Designing a minibinder for a DUF4398 domain-containing protein

The target is a DUF4398 domain-containing protein from Candidatus Schekmanbacteria.

Target sequence: MERLKMKNTKLPDYKEKQRLVFMSQVSGETLAEYGDNCFAKGRYDDAVDFYEKASNKTGLKKIADLAVEEGDLFLYKKVFRFLGEEQISPETANRIGARAFDLGKYSFAKKAFEIAGNEDMINKISINTEGENFVKA

Starting binder sequence: MILKEPEDLEDVVAMLEDRRAVKIIKFDKDWNPPEIGYSQTDDEDDMKSYAVPRSLAEKLVKLLKKAGFKVEEE

Modelled complex:
């Protein structure tokens, strides 16, 4: 099935996004196309807004997987409620936390490991972020 | 996205830290509700924004300033 295309516009600016998501009535298929276009450009937060209004769980699941790969707890928290889950699992939280830690995203990592109950990693992050002058014997 | 809970504020601070936001603007004068915008570069076309209830926007600005961010007002 050929995808419907928006006239002359593939990526909305933030004002057009606000109008499309919050003030305009637009078909779910059109909203999903906006979501796909945002996703293709790496505008994942915007893609979530469009997919959410479109009720496009496939798009939301794609973004959930990407959020784990990027260690982006904020992006993951934004989508997981629409996937029918009540809580972020400790296993998933550990995966997000570990990836975020490797990428130097220590605020995401700490919050993710707190969800997982991973006290060893929480302590490790605290040492890395609170110690400014580590002197090794 | 619309921030609705106080717990969301700390998540936003963490996000701005780890996405390495370089510019943060509170859009208030002509916005209802106000919006908090940020960018990761000097390019204004890369700005992302979130609608925020006014009471939470004020709390968020205080938290951001406490965390060391400069928040511009418009």
């Amino acid at each position: 099935m050929e995808r419907l295309k928006m006239k002359n516009t593939k990526l909305p600016d933030y004002k057009e996004k606000q109008r499309l998501v919050f003030m305009s009535q637009v078909s779910g298929e059109t909203l999903a196309e906006y979501g796909d276009n945002c996703f293709a450009k790496g505008r994942y937060d915007d893609a979530v807004d469009f997919y959410e209004k479109a009720s496009n769980k496939t798009g939301l699941k794609k973004i959930a997987d990407l959020a784990v790969e990027e260690g982006d707890l904020f992006l993951y928290k934004k989508v997981f409620r629409f996937l029918g889950e009540e809580q972020i699992s400790p296993e998933t939280a550990n995966r997000i936390g570990a990836r975020a830690f490797d990428l130097g995203k220590y605020s995401f990592a700490k919050k993710a490991f707190e969800i997982a109950g991973n006290e060893d990693m929480i302590n490790k992050i605290s040492i890395n972020t609170e110690g400014e002058n580590f002197v090794k014997a | 996205m619309i921030l609705k809970e106080p717990e969301d504020l700390e998540d936003v601070v963490a996000m701005l830290e780890d996405r390495r936001a370089v510019k943060i603007i509170k859009f208030d004068k002509d916005w209802n509700p106000p919006e908090i915008g940020y960018s990761q570069t000097d390019d204004e076309d890369d700005m992302k924004s979130y609608a925020v209830p006014r009471s939470l926007a004020e709390k968020l600005v205080k938290l951001l300033k406490k965390a060391g961010f400069k928040v511009e007002e418009e």

All structures and binding effects described here are predicted by computation, not measured.

1. Any binding penalty from M1V/E10L/D18E/Y50K? Yes, a large predicted one, and the starting design remains the parent. In that parent, binder Met1 rests on target Phe74 and Lys78, helical Asp18 hydrogen-bonds to the backbone of target Ser107 and Phe108, and strand residue Tyr50 hydrogen-bonds to target Asp45. Binder Glu10 only grazes the target. The variant cannot be placed reliably, so the loss cannot be traced to any one replacement.

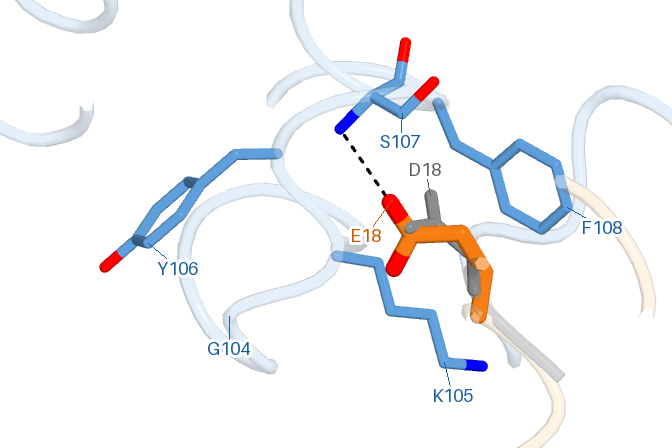
D18E beside target residues Gly104 to Phe108, with the old side chain gray, the new one orange and the target's residues blue. Dashes in these pictures mark polar contacts in a single prediction; the discussion ignores those that don't recur across predictions.

2. What consequence does D18E/G37V/K48Q have for binding? Predicted binding becomes stronger, and this design becomes the parent. The pose shifts, and two strand positions that had no lasting contact join the interface: Val37 lies against target Tyr14, and Gln48 hydrogen-bonds to the backbone of target Tyr44, Asp45 and Asp46. Glutamine's amide can both donate and accept hydrogen bonds, which suits exposed backbone. Binder Glu18 bonds to the backbone of target Tyr106 and Ser107. The credit cannot be divided, but D18E, shared with design 1, is evidently tolerable in this company.

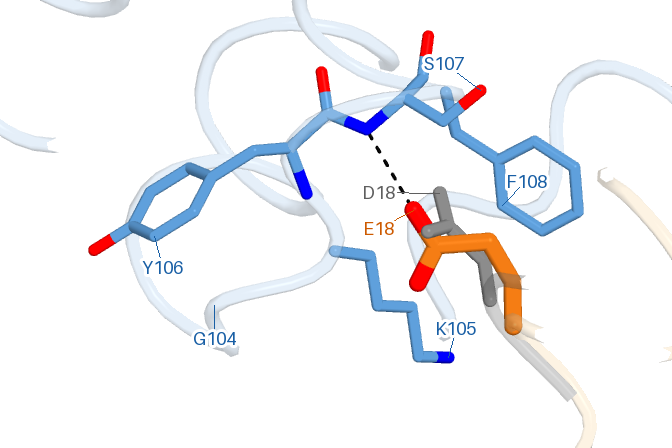
D18E with target Gly104, Lys105, Tyr106, Ser107 and Phe108.

3. Does D28Q/Y38N/M47R improve binding? No, it makes predicted binding much worse, and the parent stays. In the parent, strand residues Asp28 and Tyr38 form a salt bridge to target Lys15 and a hydrogen bond to target Asp45, respectively, while the backbone of loop residue Met47 bonds to target Arg43. The replacements remove a negative charge, shorten a side chain and add a positive charge near that arginine. Any could hurt, but no dependable pose emerges to show which.

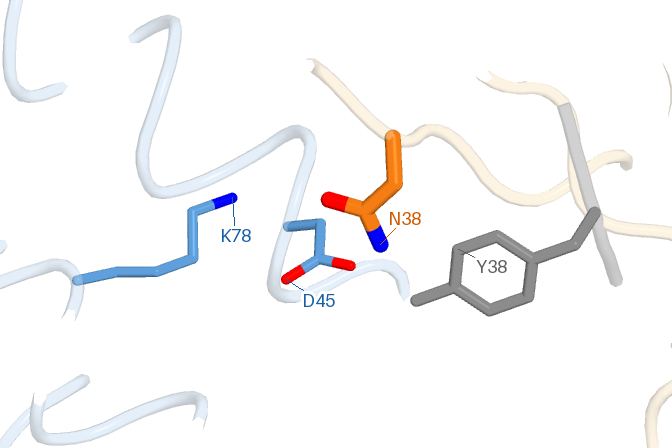
Y38N, laid onto the earlier design's pose, with target Asp45 and Lys78.

4. Is it true that A14E/E17V/W31L/F69Y would leave binding unaffected? No, predicted binding rises, and all four replacements pass into the new parent. Binder Ala14 only brushed target Ser107, whereas Glu14 reaches from the helix to lie against it and form a salt bridge with target Lys111. In a binder loop, Trp31 touched target Gln18 and Met23; the smaller Leu31 settles against Tyr14, Lys15 and Gln18. Binder positions 17 and 69 make no lasting contact before or after. The charge pair and the reseated loop are plausible contributors, though neither is tested alone.

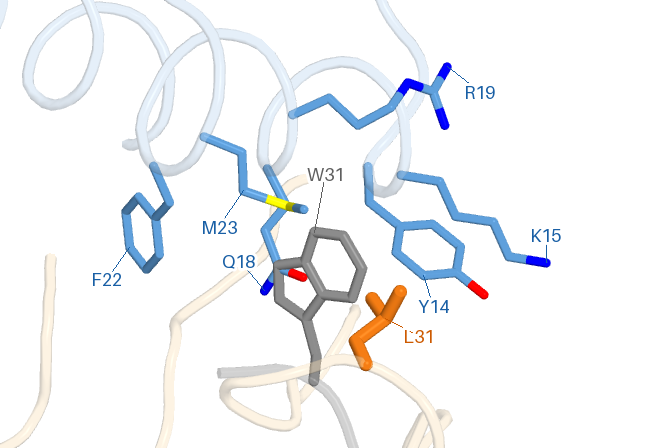
W31L among target Tyr14, Lys15, Gln18, Arg19, Phe22 and Met23.

5. Would I2M leave the binder binding any differently from the parent? Yes, more weakly in the prediction, so Ile2 stays. This binder loop position touched target Phe22 in the starting design, but neither isoleucine nor methionine holds a contact in the present pose. The contacts do not explain the loss.

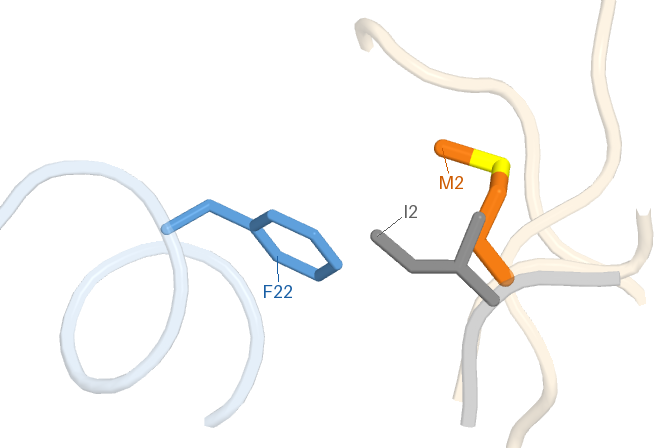
I2M with target Phe22.

6. Any binding penalty from N32D/S49T/Y50R/E74D? Yes, a heavy one is predicted, and the parent is kept. On the binder's third strand, Tyr50 hydrogen-bonds to target Asp45 and lies against Phe74 and Lys78. Arg50 forms a salt bridge with that aspartate, but loses the phenylalanine and brings positive charge close to the lysine, probably a poor trade. Binder Thr49 keeps a hydrogen bond to target Lys17 but loses the backbone bond to it. Binder positions 32 and 74 give up only glancing contacts.

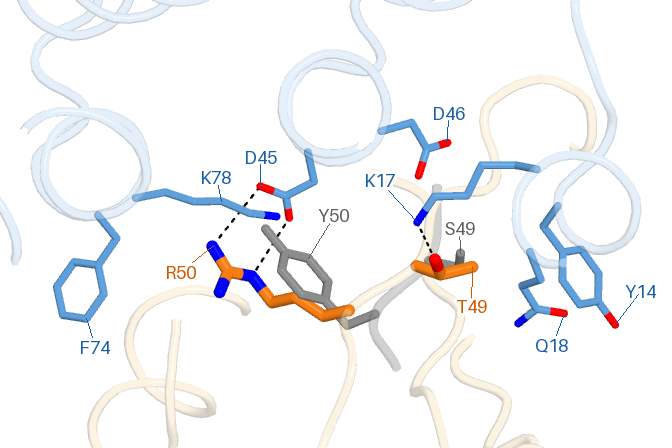
S49T and Y50R with target Tyr14, Lys17, Gln18, Asp45, Asp46, Phe74 and Lys78.

7. What consequence does L31V have for binding? Predicted binding becomes weaker, so Leu31 is retained. Valine in this binder loop still touches target Lys15 and Gln18 but no longer meets Tyr14. Binder Glu35 picks up contact with that tyrosine, apparently without making up the difference. Leucine's extra length seems to fit this surface better.

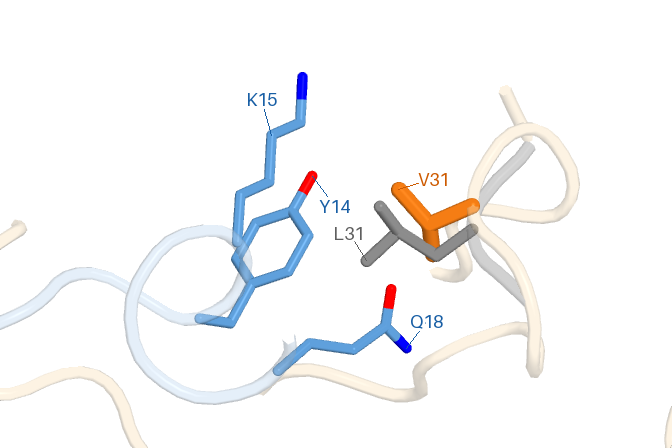
L31V with target Tyr14, Lys15 and Gln18.

8. Does V12P improve binding? No, predicted binding is far worse, and the parent stands. Val12 sits in the binder's first helix against target Phe74, which proline hardly reaches. Binder Leu31 also loses target Lys15, and binder Glu35 loses target Gln18. Proline lacks the backbone hydrogen that a helix uses for bonding, so a disturbed helix may explain why the changes spread.

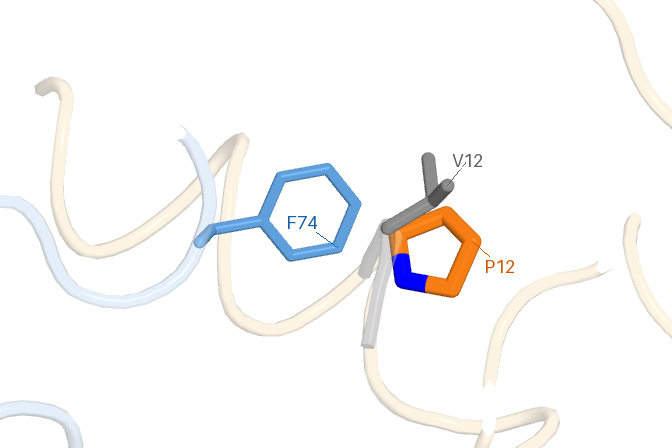
V12P beside target Phe74.

9. Is it true that V12F would leave binding unaffected? No, predicted binding rises, and this design becomes the parent. Yet binder Phe12 only skims target Phe74, and binder Tyr38 loses its hydrogen bond to target Asp45, so the contacts do not account for the gain. A large hydrophobic side chain may support the binder's own fold. Since proline also makes little contact here, that contact is unlikely to decide either outcome.

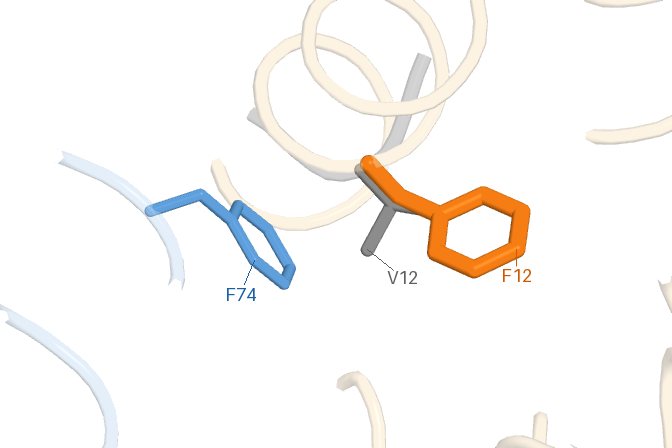
V12F beside target Phe74.

10. Would D11N leave the binder binding any differently from the parent? No, predicted binding is essentially the same, and Asp11 stays. Asparagine at this helix position still rests on target Phe74, and a hydrogen bond to target Lys111 replaces the salt bridge. A neutral polar group of similar shape appears sufficient, perhaps because binder Glu14 already pairs with that lysine.

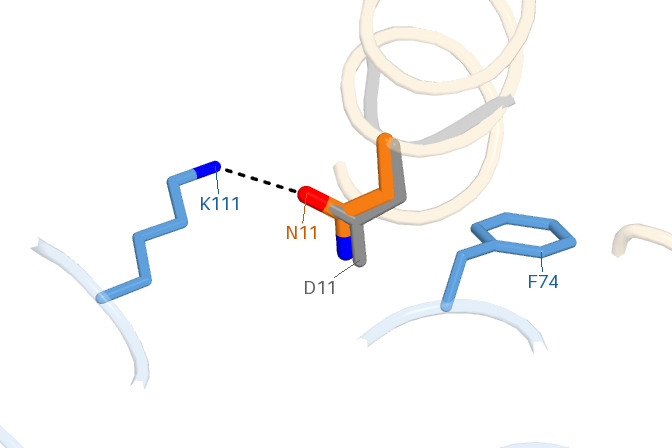
D11N with target Phe74 and Lys111.

11. Any binding penalty from M15E? Yes, a large predicted penalty, so the parent keeps Met15. This helix residue lies against target Phe74 and Phe108. Glutamate touches the same rings but brings negative charge close to target Asp72, while neighbouring binder Glu14 loses its packing against target Ser107 and Lys111. Charge repulsion and the cost of pulling a carboxylate out of water into an aromatic patch are the likely causes.

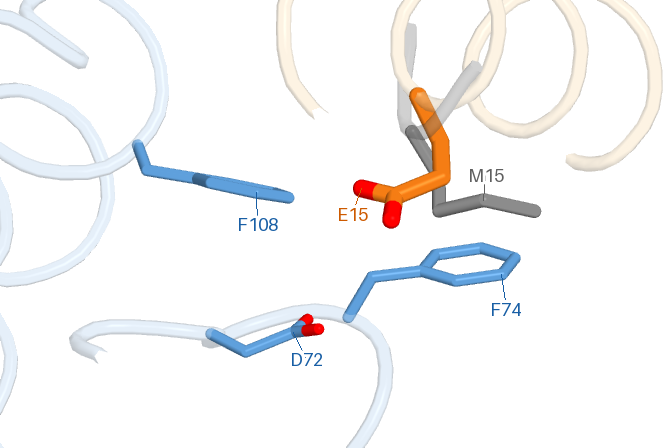
M15E with target Asp72, Phe74 and Phe108.

12. What consequence does F12E/D45S/D46A have for binding? Predicted binding becomes much weaker, and the parent is unchanged. In a binder loop, Asp45 rested on target Leu11 and Asp46 formed a salt bridge with target Lys41; serine and alanine make only faint contact. Binder Asp43 loses its bridge to that lysine too, suggesting that the acidic loop works as a unit. Binder Glu12 grazes target Phe74 as phenylalanine did, but its charge could also unsettle the binder's fold.

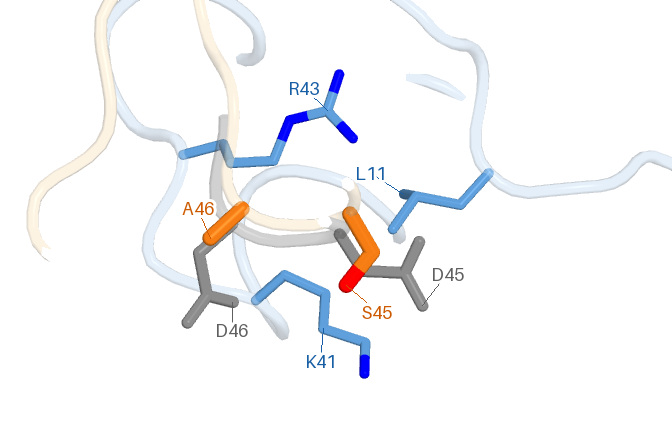
Binder replacements D45S and D46A with target Leu11, Lys41 and Arg43.

13. Does R19Q/L31Y/Y50W improve binding? No, it is predicted to make binding far worse, and the parent stays. Helical Arg19 pairs with target Asp45 and Asp72, whereas neutral Gln19 hydrogen-bonds to Asp72 and touches Phe108, and binder Arg20 takes over the salt bridges. Binder Tyr31 misses target Tyr14, as valine did. Binder Trp50 keeps the packing of Tyr50 but, lacking its hydroxyl, loses the hydrogen bonds to target Asp45 and Lys78. Each change could contribute.

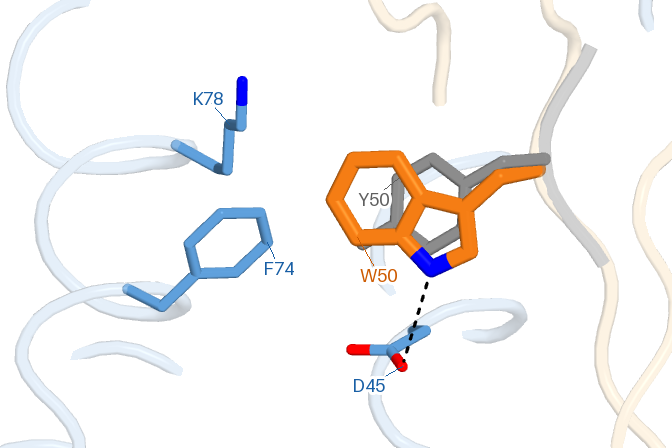
Y50W with target Asp45, Phe74 and Lys78.

14. Is it true that D11E/E18Q/E35R/S49L would leave binding unaffected? No, predicted binding drops sharply, and none is carried forward. On the binder's helix, Glu11 moves its salt bridge from target Lys111 to Lys77, and Gln18 loses the bond to target Phe108's backbone. On the strands, Arg35 keeps target Gln18 and adds Phe22, while Leu49 touches target Tyr14 but loses serine's side-chain bond to Lys17 and the backbone bond to Asp46. The added packing seems not to repay the lost hydrogen bonds.

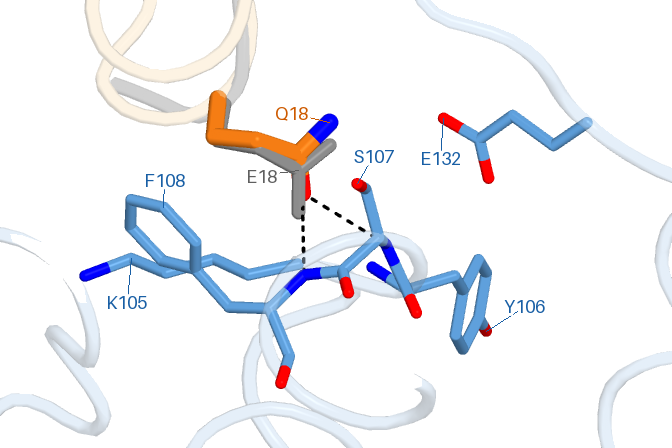
E18Q with target Lys105, Tyr106, Ser107, Phe108 and Glu132.

15. Would M1E/E14W/D45Q/Q48N leave the binder binding any differently from the parent? Yes, it is expected to bind more weakly, so the parent remains. Binder Glu1 gains a salt bridge to target Arg81 but sits near the like-charged Asp49. Binder Trp14 trades the bridge to target Lys111 for contact with Asn133 and Phe134. Binder Gln45 keeps target Leu11 and adds a backbone bond to Arg43, while the shorter Asn48 no longer bonds to target Tyr44's backbone. With gains and losses so mixed, no single cause stands out.

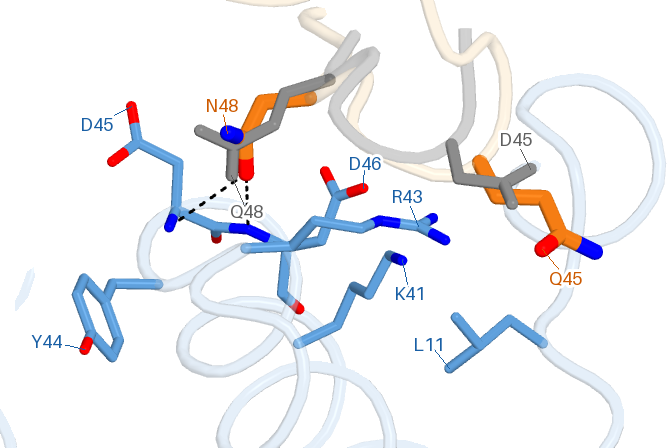
Binder replacements Q48N and D45Q with target Leu11, Lys41 and Arg43 to Asp46.

16. Any binding penalty from M1F/D11H/E18G/E35F? Yes, a severe one is predicted, and the parent is retained. Binder Phe1 spreads further than methionine, adding target Asp45, Val48 and Phe74. However, binder His11 loses the bridge to target Lys111, Phe35 cannot hydrogen-bond to target Gln18, and Gly18 gives up the bonds to the backbone of target Tyr106, Ser107 and Phe108. Glycine also tends to weaken helices. Extra aromatic contact appears a poor substitute for these polar anchors.

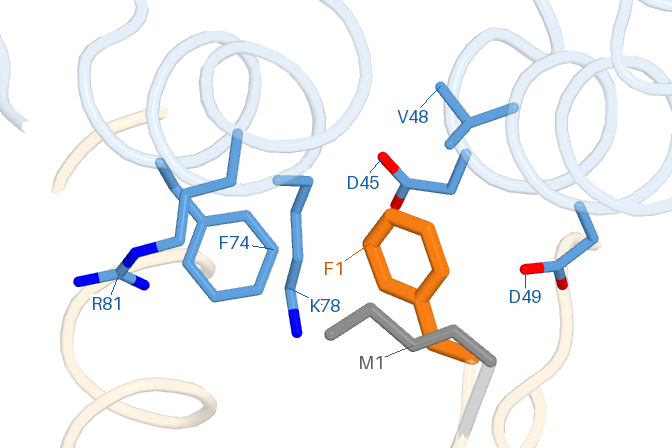
M1F with target Asp45, Val48, Asp49, Phe74, Lys78 and Arg81.

17. What consequence does E35V/Q48T/Y50L have for binding? Predicted binding becomes weaker, and the parent stays. All three strand positions lose hydrogen bonds. Binder Val35 leaves target Gln18 for Tyr14, Thr48 touches target Asp45 and Asp46 without bonding to their backbone, and Leu50 scarcely reaches target Phe74 and Lys78. These shorter side chains probably lack the reach or polar groups that this surface favors.

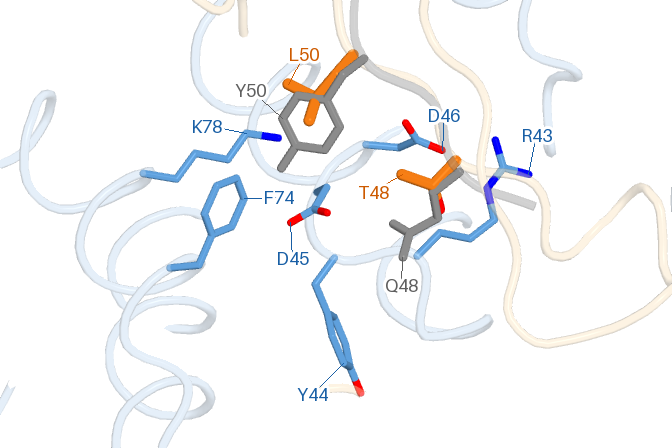
Q48T and Y50L with target Arg43 to Asp46, Phe74 and Lys78.

18. Does E14A/P33A/D46N improve binding? No, predicted binding is much worse, and the parent is kept. Returning binder position 14 to alanine removes the salt bridge to target Lys111, and neutral binder Asn46 loses the one to target Lys41. Binder Ala33 loses the backbone bond to target Gln18, perhaps because proline held that loop in shape. The result fits a role for these charge pairs, without separating them from the loop change.

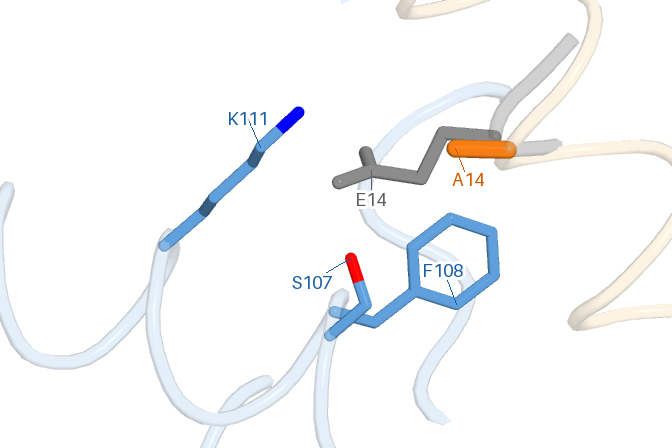
E14A with target Ser107, Phe108 and Lys111.

The best design overall is design 9, which carries V12F/A14E/E17V/D18E/W31L/G37V/K48Q/F69Y. It has a confidently modelled interface and is predicted to bind far better than the starting design.

Final binder sequence: MILKEPEDLEDFVEMLVERRAVKIIKFDKDLNPPEIVYSQTDDEDDMQSYAVPRSLAEKLVKLLKKAGYKVEEE

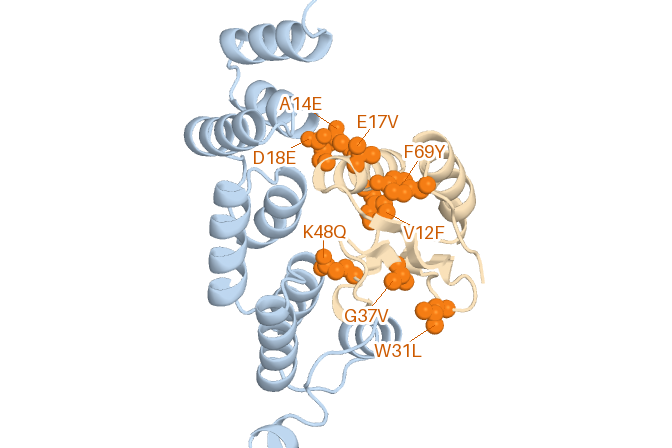
The whole final complex, with the target pale blue, the binder pale orange and the side chains that differ from the start as orange spheres.

What does this target want from a binder? Along the binder's first helix, the predictions favor hydrophobic Met15 against target Phe74 and Phe108, surrounded by polar partners: Glu14 for target Lys111, Glu18 for the backbone of target Tyr106 to Phe108, and Arg19 for target Asp45 and Asp72. Binder position 11 accepts aspartate or asparagine, and position 12 does best with phenylalanine despite little target contact.

On the binder's strands and loops, the predictions favor Leu31 and Val37 against target Tyr14, Pro33 and Glu35 bonding to target Gln18, and acidic Asp43 and Asp46 facing target Lys41. The third strand is best served by hydrogen-bonding side chains: Gln48 for the backbone of target Tyr44 to Asp46, Ser49 for target Lys17, and Tyr50 for target Asp45 and Lys78.

The clearest things to avoid, each predicted to hurt on its own, are glutamate at binder position 15, proline at 12, valine at 31 and methionine at 2. Designs that place like charges together or trade hydrogen bonds for bulk also fare poorly in the predictions, although that evidence, like the support for most of the polar anchors, comes from replacements made in groups.